# Antibody Fv variants against an iron-binding CDGSH domain protein

The target is the iron-binding zinc finger CDGSH type domain-containing protein.

Target sequence: MSKVQIKVMDNGSFRVTGDVELIDADGNKFETKPTFSLCRCGQSQKMPFCDGNHKGKFDSCVRAAKILDEQ

Starting Fv, numbered sequentially along each chain: VH: QVQLQESGAGLVKPSETLSLTCGVAGGSISDQVWSWIRQPPGKGLEWIGEIYDSGLTSYNPSLKSRVTISVDTSKSQFSLKLSSVTAADTAVYYCARLDTEESFGTPFDYWGQGTLVTVSS VL: DIQMTQSPSILSASVGDRVTITCRASQSVAKQLAWYQQKPGKAPTLVIYDADDLASGVPSRFSGTESGTEFTLTISSLQPDDFATYYCQQSWEYPYTFGQGTKLEIK

Modelled complex:
Amino acid sequence: MSKVQIKVMDNGSFRVTGDVELIDADGNKFETKPTFSLCRCGQSQKMPFCDGNHKGKFDSCVRAAKILDEQ
Amino acid sequence: QVQLQESGAGLVKPSETLSLTCGVAGGSISDQVWSWIRQPPGKGLEWIGEIYDSGLTSYNPSLKSRVTISVDTSKSQFSLKLSSVTAADTAVYYCARLDTEESFGTPFDYWGQGTLVTVSS
Amino acid sequence: DIQMTQSPSILSASVGDRVTITCRASQSVAKQLAWYQQKPGKAPTLVIYDADDLASGVPSRFSGTESGTEFTLTISSLQPDDFATYYCQQSWEYPYTFGQGTKLEIK
């Protein structure tokens, strides 16, 4: 069974791939695809989905901690 | 450098089932979204549907009643079945991968070479 | 379904010309718009994604722009390799839909 993947895009969206339910605060489901993009910049006119409003005005490059011990 | 290759019968009789397989090489078939797209000769492109891993599918409503897409991860293959075909289903059939790495949308970044399927008596 | 309407259907041009192909979506597609190049007998290849991002390996003479529901593919100085049919495609809503194509041919 494949895991759900959420990729934090450099200067961009959360890219979701997998079988998920996206629900609003009242418990109602959004219609979603096997892969879709969620807004990370907060400026989308199509919230919660990314509409490209991050381009050229959102500076965020995030990396997970991947080294437990470096020499 | 994912490589995709369509295979299957190039001639199908009306009312029968069109069946194609796409082999995936140079990358993992798991955790990716795979699609079938077709193009009637001399005409434009029509999205058929997509599958994530072995279970989650979405189909073009115009074809949904006749389409099944499936994945066999052990063979690194995914497949298309289109039932009850007519001459209108004659087309070049492409398998393709949806990009989930570079885009916030879903463009098709890798395509197979395409295979012509003719529906004829 | 979101209709994608391309213009022109056929464009004749010479090497070195600046050419522009337009794609209009019947509703907002949230900039989820791609452009493909297709040569006879070949599969489409991705040129532009997300309305204006250049795909890997695509020459910088290709560019995309958008204004509302209108999207433009521009080739700033046409080269012999660029004669092909071009398709736009939206991925905002199912079913994903393509424009009817624009054939760019030598004058």

All structures and effects on binding described here are computed predictions, not measurements.

## Mutant 1

Isoleucine in place of heavy Glu50, with glutamate in place of heavy Asp99, is predicted to diminish binding sharply relative to the starting design. Originally, heavy Glu50 rests against target Pro34 and heavy Asp99 grazes target Arg15. The mutant cannot be placed reliably on the target, so neither edit can be singled out. The start remains the running best.

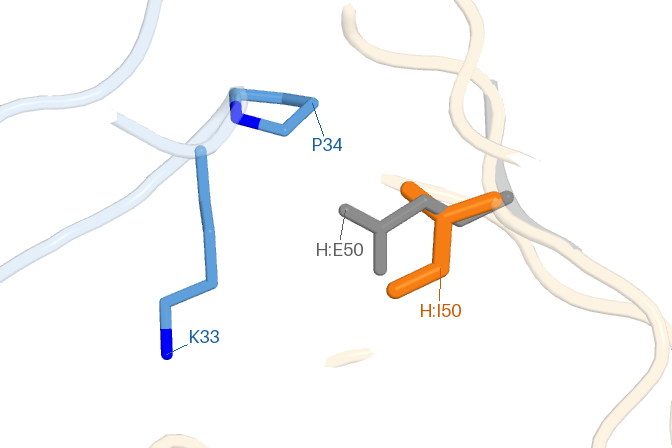
Isoleucine (orange) in place of heavy Glu50 (gray), overlaid on the earlier pose, with target Lys33 and Pro34 (blue). These views use one predicted model apiece and draw its polar contacts as dashes; the description keeps to bonds found in a majority of the models.

## Mutant 2

Glycine in place of heavy Phe104 and threonine in place of light Asp50 are together predicted to diminish binding greatly. In the running best, heavy Phe104 of CDR-H3 lies against target Cys50, Asp51, Gly52, His54 and Lys55, while the light Asp50 backbone hydrogen-bonds to that lysine. Removing the ring plausibly empties a broad contact, but the mutant has no dependable pose and the edits are not separated. Neither is kept.

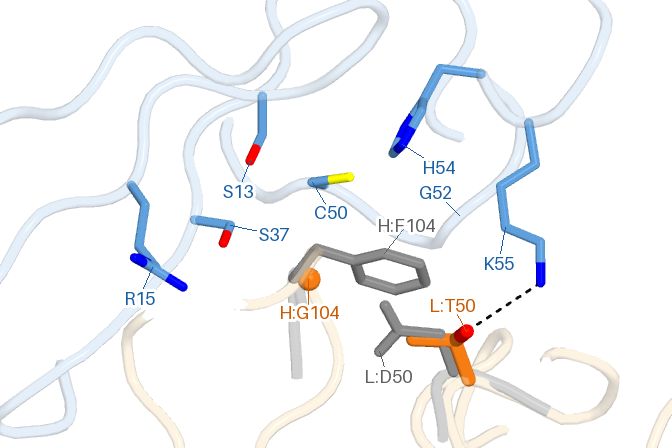
Glycine in place of heavy Phe104 and threonine in place of light Asp50, with target Ser13, Arg15, Ser37, Cys50, Gly52, His54 and Lys55.

## Mutant 3

This mutant carries tyrosine in place of heavy Leu56 and histidine in place of light Tyr94, and is predicted to diminish binding. The leucine contacts target Asp19 and Pro34, and the original tyrosine lies along target Lys33. Either fit could be disturbed, but the modelled complex is too uncertain to say which. Both edits are dropped.

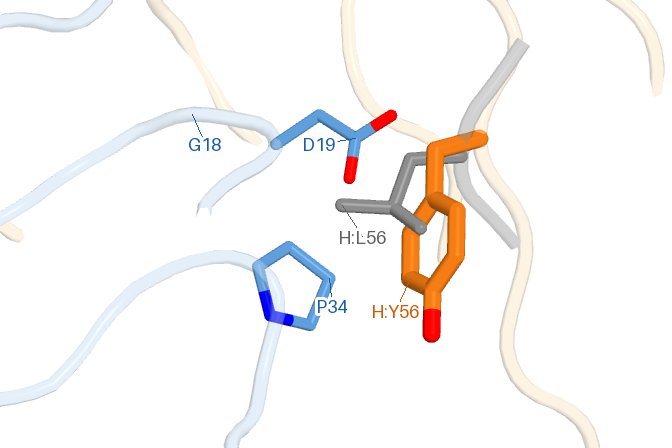
Tyrosine in place of heavy Leu56, overlaid on the earlier pose, with target Gly18, Asp19 and Pro34.

## Mutant 4

On its own, alanine in place of heavy Leu56 is predicted to diminish binding. No reliable pose emerges, but a methyl group is probably too short to cover target Asp19 and Pro34 as leucine does. Leucine stays.

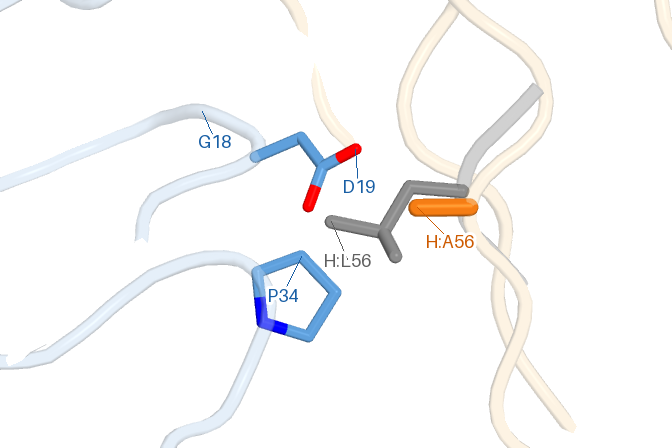
Alanine in place of heavy Leu56, with target Gly18, Asp19 and Pro34.

## Mutant 5

Pairing threonine in place of heavy Leu98 with tyrosine in place of light Asp50 is predicted to diminish binding severely. Beforehand, heavy Leu98 only skims target Thr35 and light Asp50 bonds through its backbone to target Lys55; the new contacts cannot be assigned. As in mutant 2, losing an acid near that lysine may contribute, though a second edit again clouds the inference. The running best is unchanged.

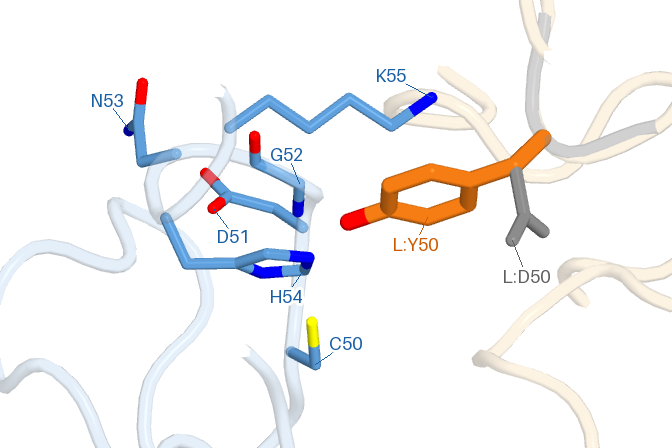
Tyrosine in place of light Asp50, overlaid on the earlier pose, with target Cys50 through Lys55.

## Mutant 6

Tyrosine in place of heavy Asp99 is predicted to leave binding about the same. Both residues make only marginal contact with target Arg15. Heavy Thr100 loses its contact with target Thr35, and heavy Glu101 its salt bridge to target Lys7, which suggests that neither interaction is critical. The edit is not carried forward.

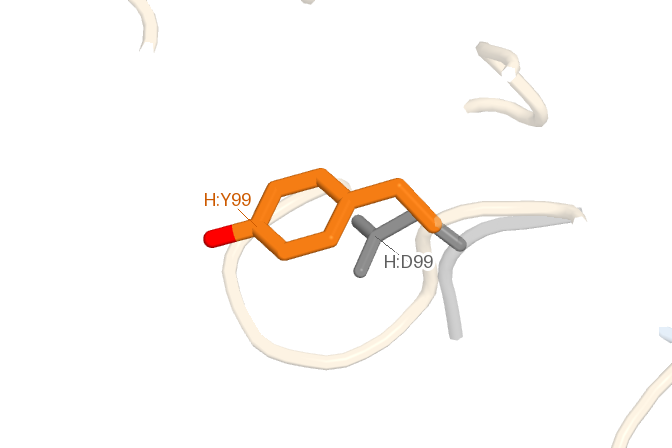
Tyrosine in place of heavy Asp99, with no target residue near enough to be drawn.

## Mutant 7

Glycine in place of heavy Asp31, combined with asparagine in place of heavy Thr106, is predicted to boost binding strongly. Both original residues merely brush the target. Now the heavy Gly31 backbone hydrogen-bonds to target Ser2, and heavy Asn106 bonds to target Arg15 and the backbone of target Thr35. An amide can both donate and accept hydrogen bonds, which may suit this polar site.

Nearby, heavy Tyr52 trades target Ser2 and Lys3 for Pro34, which heavy Glu50 releases. Heavy Ser54 and Leu98 settle against target Met1 and Thr35, respectively. The gain cannot be divided between the edits, and both enter the running best.

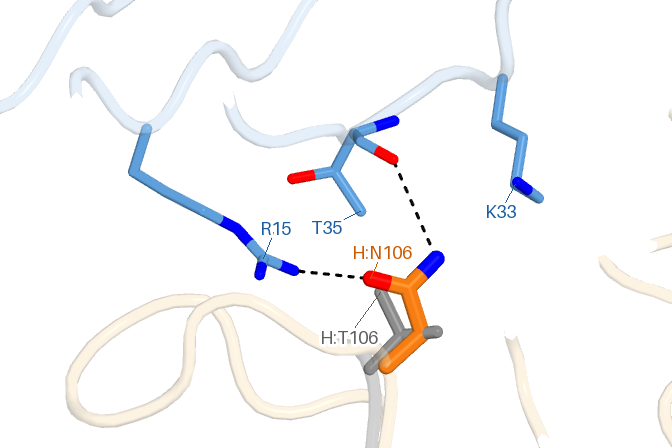
Asparagine in place of heavy Thr106, with target Arg15, Lys33 and Thr35.

## Mutant 8

Aspartate in place of light Ala30 is predicted to diminish binding markedly. The aspartate gains a salt bridge to target Lys46 but, like the alanine, sits against target Asp51, and light Trp92 loses contact with target Phe49. Repulsion between the carboxylates and the lost aromatic contact probably outweigh the new ion pair. Alanine is retained.

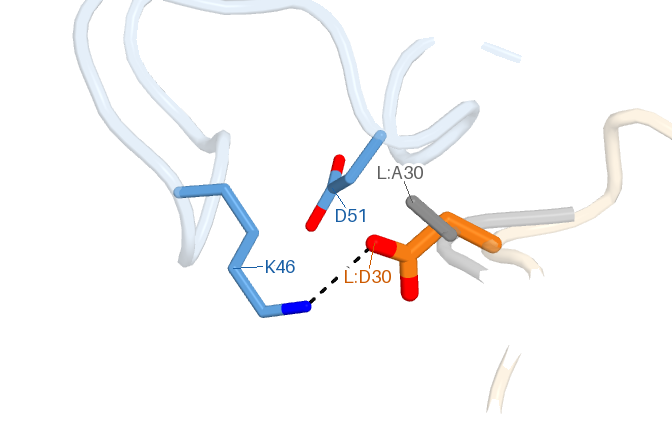
Aspartate in place of light Ala30, with target Lys46 and Asp51.

## Mutant 9

Together, tryptophan in place of light Asp52 and threonine in place of light Trp92 are predicted to diminish binding steeply. In the running best, light Asp52 forms a salt bridge with target Lys55, while light Trp92 covers target Lys46 and Phe49. One edit removes a complementary charge and the other a large ring, so either could be responsible, and no trustworthy pose is available to decide. Both are set aside.

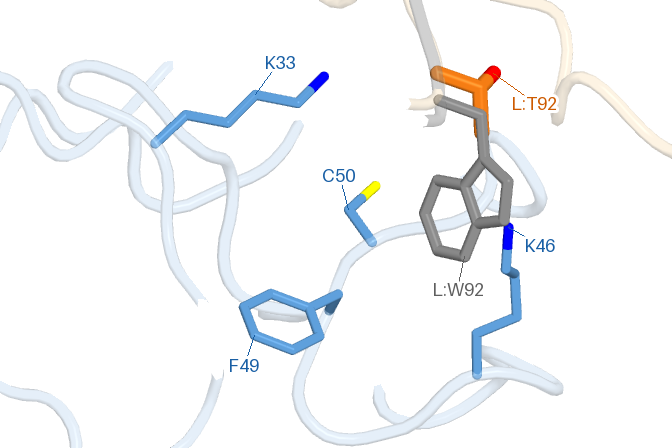
Threonine in place of light Trp92, with target Lys33, Lys46, Phe49 and Cys50.

## Mutant 10

With serine in place of heavy Gly105, predicted binding is essentially unchanged. The hydrogen bond to target Arg15 comes from the backbone and survives. A small side chain seems to be tolerated without adding anything, and the running best keeps glycine.

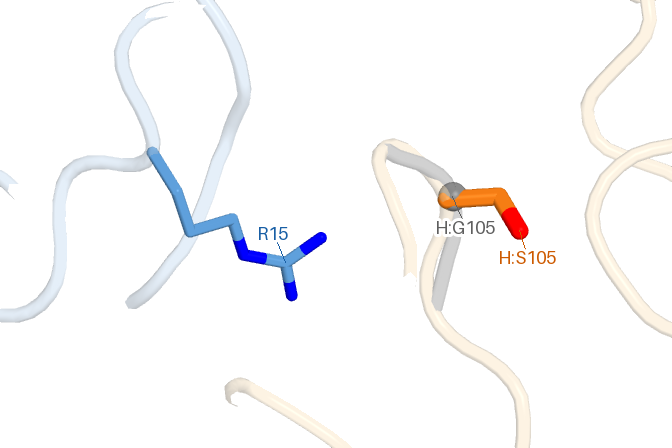
Serine in place of heavy Gly105, with target Arg15.

## Mutant 11

Arginine in place of heavy Gly55 and serine in place of light Lys31 are jointly predicted to boost binding. The glycine has no stable target contact, whereas the arginine reaches target Asp19 to form a salt bridge. Light Ser31 exchanges the lysine's contact with target Gly52 for a hydrogen bond to the backbone of target Asp51. Heavy Ser54 loses its contact with target Met1. Either new polar interaction could account for the gain, and this mutant becomes the running best.

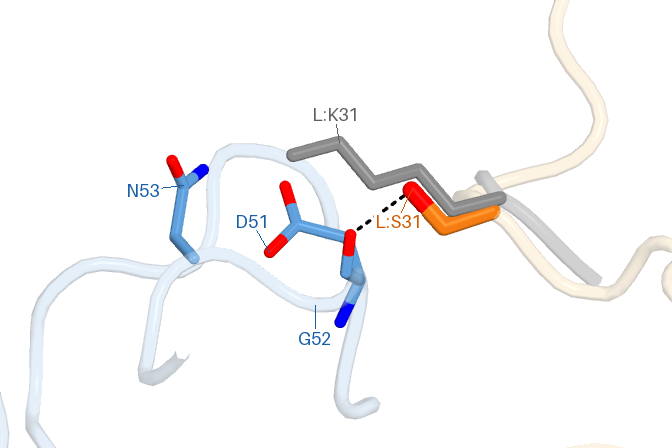
Serine in place of light Lys31, with target Asp51, Gly52 and Asn53.

## Mutant 12

Introducing glycine in place of heavy Ser30 and threonine in place of light Ser91 is predicted to diminish binding greatly. Heavy position 30 stays at the fringe of target Ser2. Light position 91 goes from a faint contact with target Lys33 to a backbone hydrogen bond, and heavy Arg55 gains packing against target Asp19.

However, heavy Val33 and Leu56 lose contact with target Thr35 and Pro34, respectively, and the heavy Asp99 backbone no longer bonds to target Arg15. These indirect losses may explain the result, although which edit causes them is unclear. Neither is adopted.

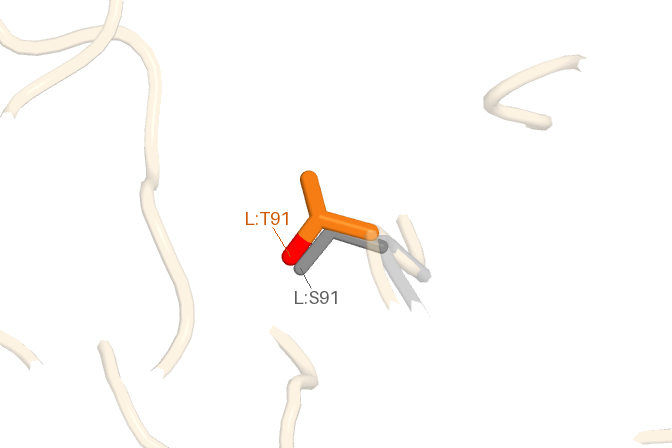
Threonine in place of light Ser91, with no target residue within drawing range.

## Mutant 13

Isoleucine in place of heavy Leu98 is predicted to boost binding. Leucine sits against target Thr35, whereas isoleucine only grazes it and target Arg15, so direct contact does not explain the gain. Elsewhere, heavy Tyr52 gains contact with target Thr17 and heavy Thr100 with target Arg15. The β-branched side chain may help by adjusting the base of CDR-H3 and its neighbours. The edit joins the running best.

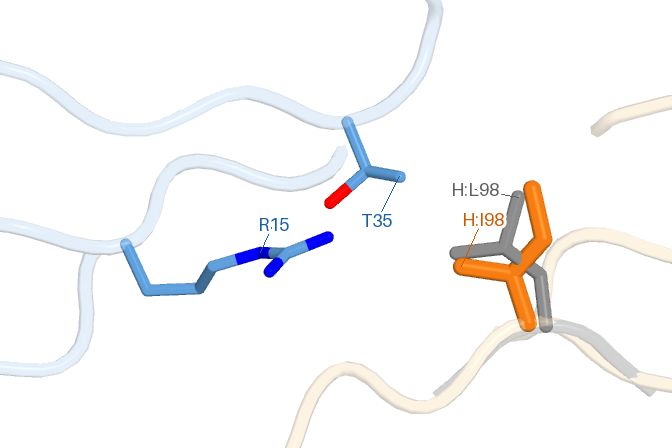
Isoleucine in place of heavy Leu98, with target Arg15 and Thr35.

## Mutant 14

Glycine in place of light Asp53 makes no appreciable difference to predicted binding. Its salt bridge to target Lys55 disappears, as does the backbone bond from heavy Asp99 to target Arg15. Light Asp52 keeps its own bridge and gains packing against the lysine, perhaps making the second acid dispensable. The running best retains the aspartate.

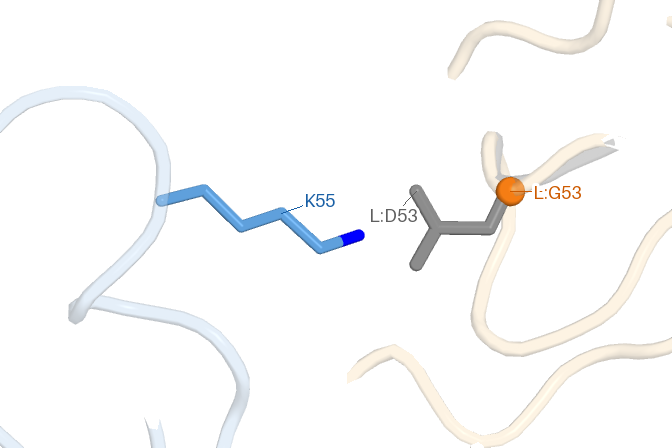
Glycine in place of light Asp53, with target Lys55.

## Mutant 15

Tryptophan in place of light Ser28 is predicted to diminish binding. The serine scarcely reaches target Lys46, while the indole lies against both target Lys46 and Asp51. Meanwhile, heavy Phe104 loses contact with target Asp51, and heavy Asp99 its backbone bond to target Arg15. Bulk at the rim appears to unsettle CDR-H3, and the edit is dropped.

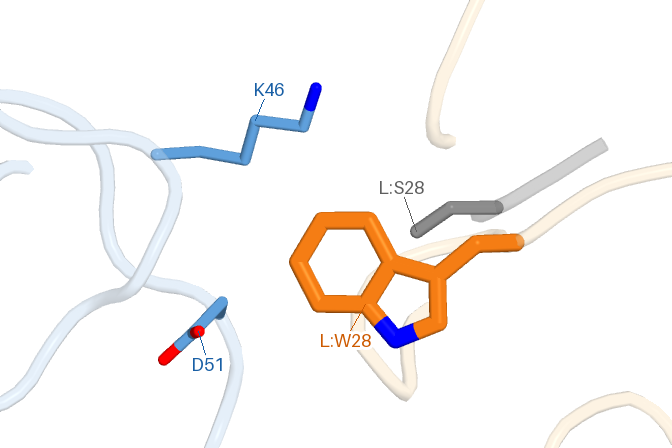
Tryptophan in place of light Ser28, with target Lys46 and Asp51.

## Mutant 16

The combination of aspartate in place of heavy Gly105 and tyrosine in place of light Ser31 is predicted to diminish binding. Heavy Asp105 preserves the backbone bond to target Arg15 but forms no salt bridge, and that arginine loses its contact with heavy Thr100 and a hydrogen bond from heavy Ser103. Light Tyr31 leans on target Gly52 and Lys55 instead of bonding to the target Asp51 backbone. Target Lys55 gains packing from light Asp52 but loses its bond to light Asp50. Added bulk seems a poor exchange for these hydrogen bonds, and neither edit is kept.

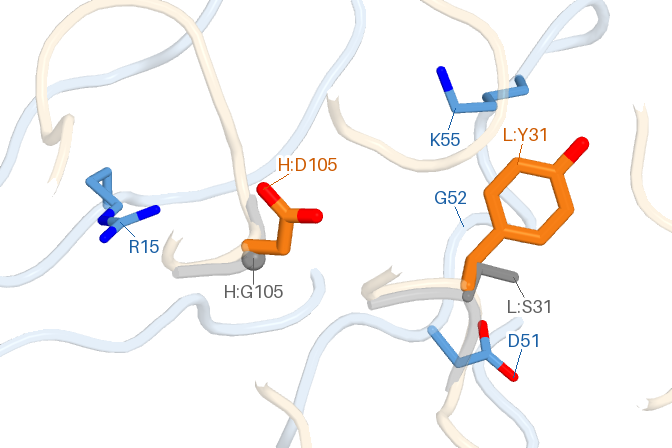
Tyrosine in place of light Ser31 and aspartate in place of heavy Gly105, with target Arg15, Asp51, Gly52 and Lys55.

## Mutant 17

Glutamate in place of heavy Gly105, alongside alanine in place of light Asp52, is predicted to diminish binding sharply. The backbone bond to target Arg15 persists, but the same heavy Thr100 and Ser103 interactions are lost as in mutant 16, hinting that an acid here disturbs the loop. Light Ala52 gives up the salt bridge to target Lys55. Light Asp50 switches from a backbone bond to a salt bridge with that lysine, and the light Ser91 backbone bonds to target Lys33, apparently without compensating. The edits' separate costs are unknown, and both are discarded.

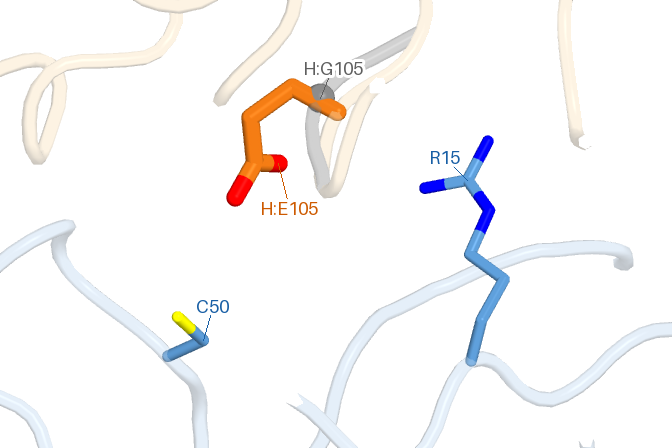
Glutamate in place of heavy Gly105, with target Arg15 and Cys50.

## Final design and target preferences

The best design overall is mutant 13, which carries heavy Gly31, Arg55, Ile98 and Asn106 and light Ser31. Together these edits are predicted to boost binding greatly over the start.

Final Fv: VH: QVQLQESGAGLVKPSETLSLTCGVAGGSISGQVWSWIRQPPGKGLEWIGEIYDSRLTSYNPSLKSRVTISVDTSKSQFSLKLSSVTAADTAVYYCARIDTEESFGNPFDYWGQGTLVTVSS VL: DIQMTQSPSILSASVGDRVTITCRASQSVASQLAWYQQKPGKAPTLVIYDADDLASGVPSRFSGTESGTEFTLTISSLQPDDFATYYCQQSWEYPYTFGQGTKLEIK

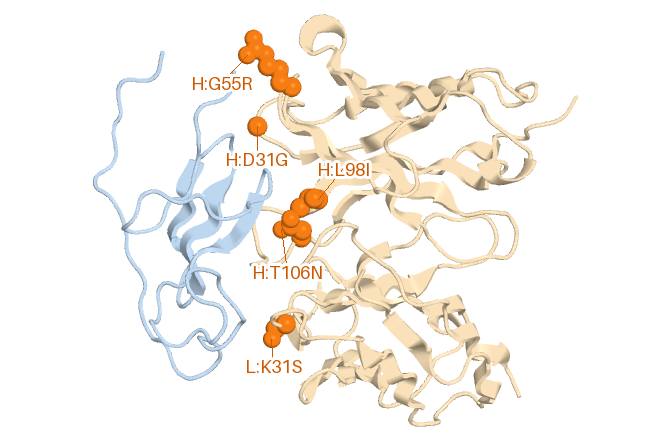
The final complex, with the target pale blue, the binder pale orange and side chains that differ from the start as orange spheres.

The predictions favor a CDR-H3 that surrounds target Arg15 with hydrogen bonds, from its backbone and from heavy Ser103 and Asn106, with isoleucine at heavy position 98 and glycine or serine at 105. Heavy Leu56 supplies nonpolar contact at target Pro34. The aromatic heavy Phe104 and light Trp92 cover the target loop from Lys46 to Lys55 and appear worth preserving, although each is replaced only alongside another edit.

Near target Asp51, the favored residues are small and uncharged, namely light Ala30 and Ser31. Target Lys55 appears to want an acidic partner, with light Asp52 the likelier contributor and light Asp53 expendable. Heavy Gly31 and Arg55, like heavy Asn106 and light Ser31, have support only from paired edits, and the arginine's salt bridge is not among the final modelled contacts.

The predictions disfavor an acid at light position 30, tryptophan at light position 28, shortening heavy Leu56 to alanine and, less certainly, acids at heavy position 105. A new contact is not expected to help much if it displaces those already holding the interface together.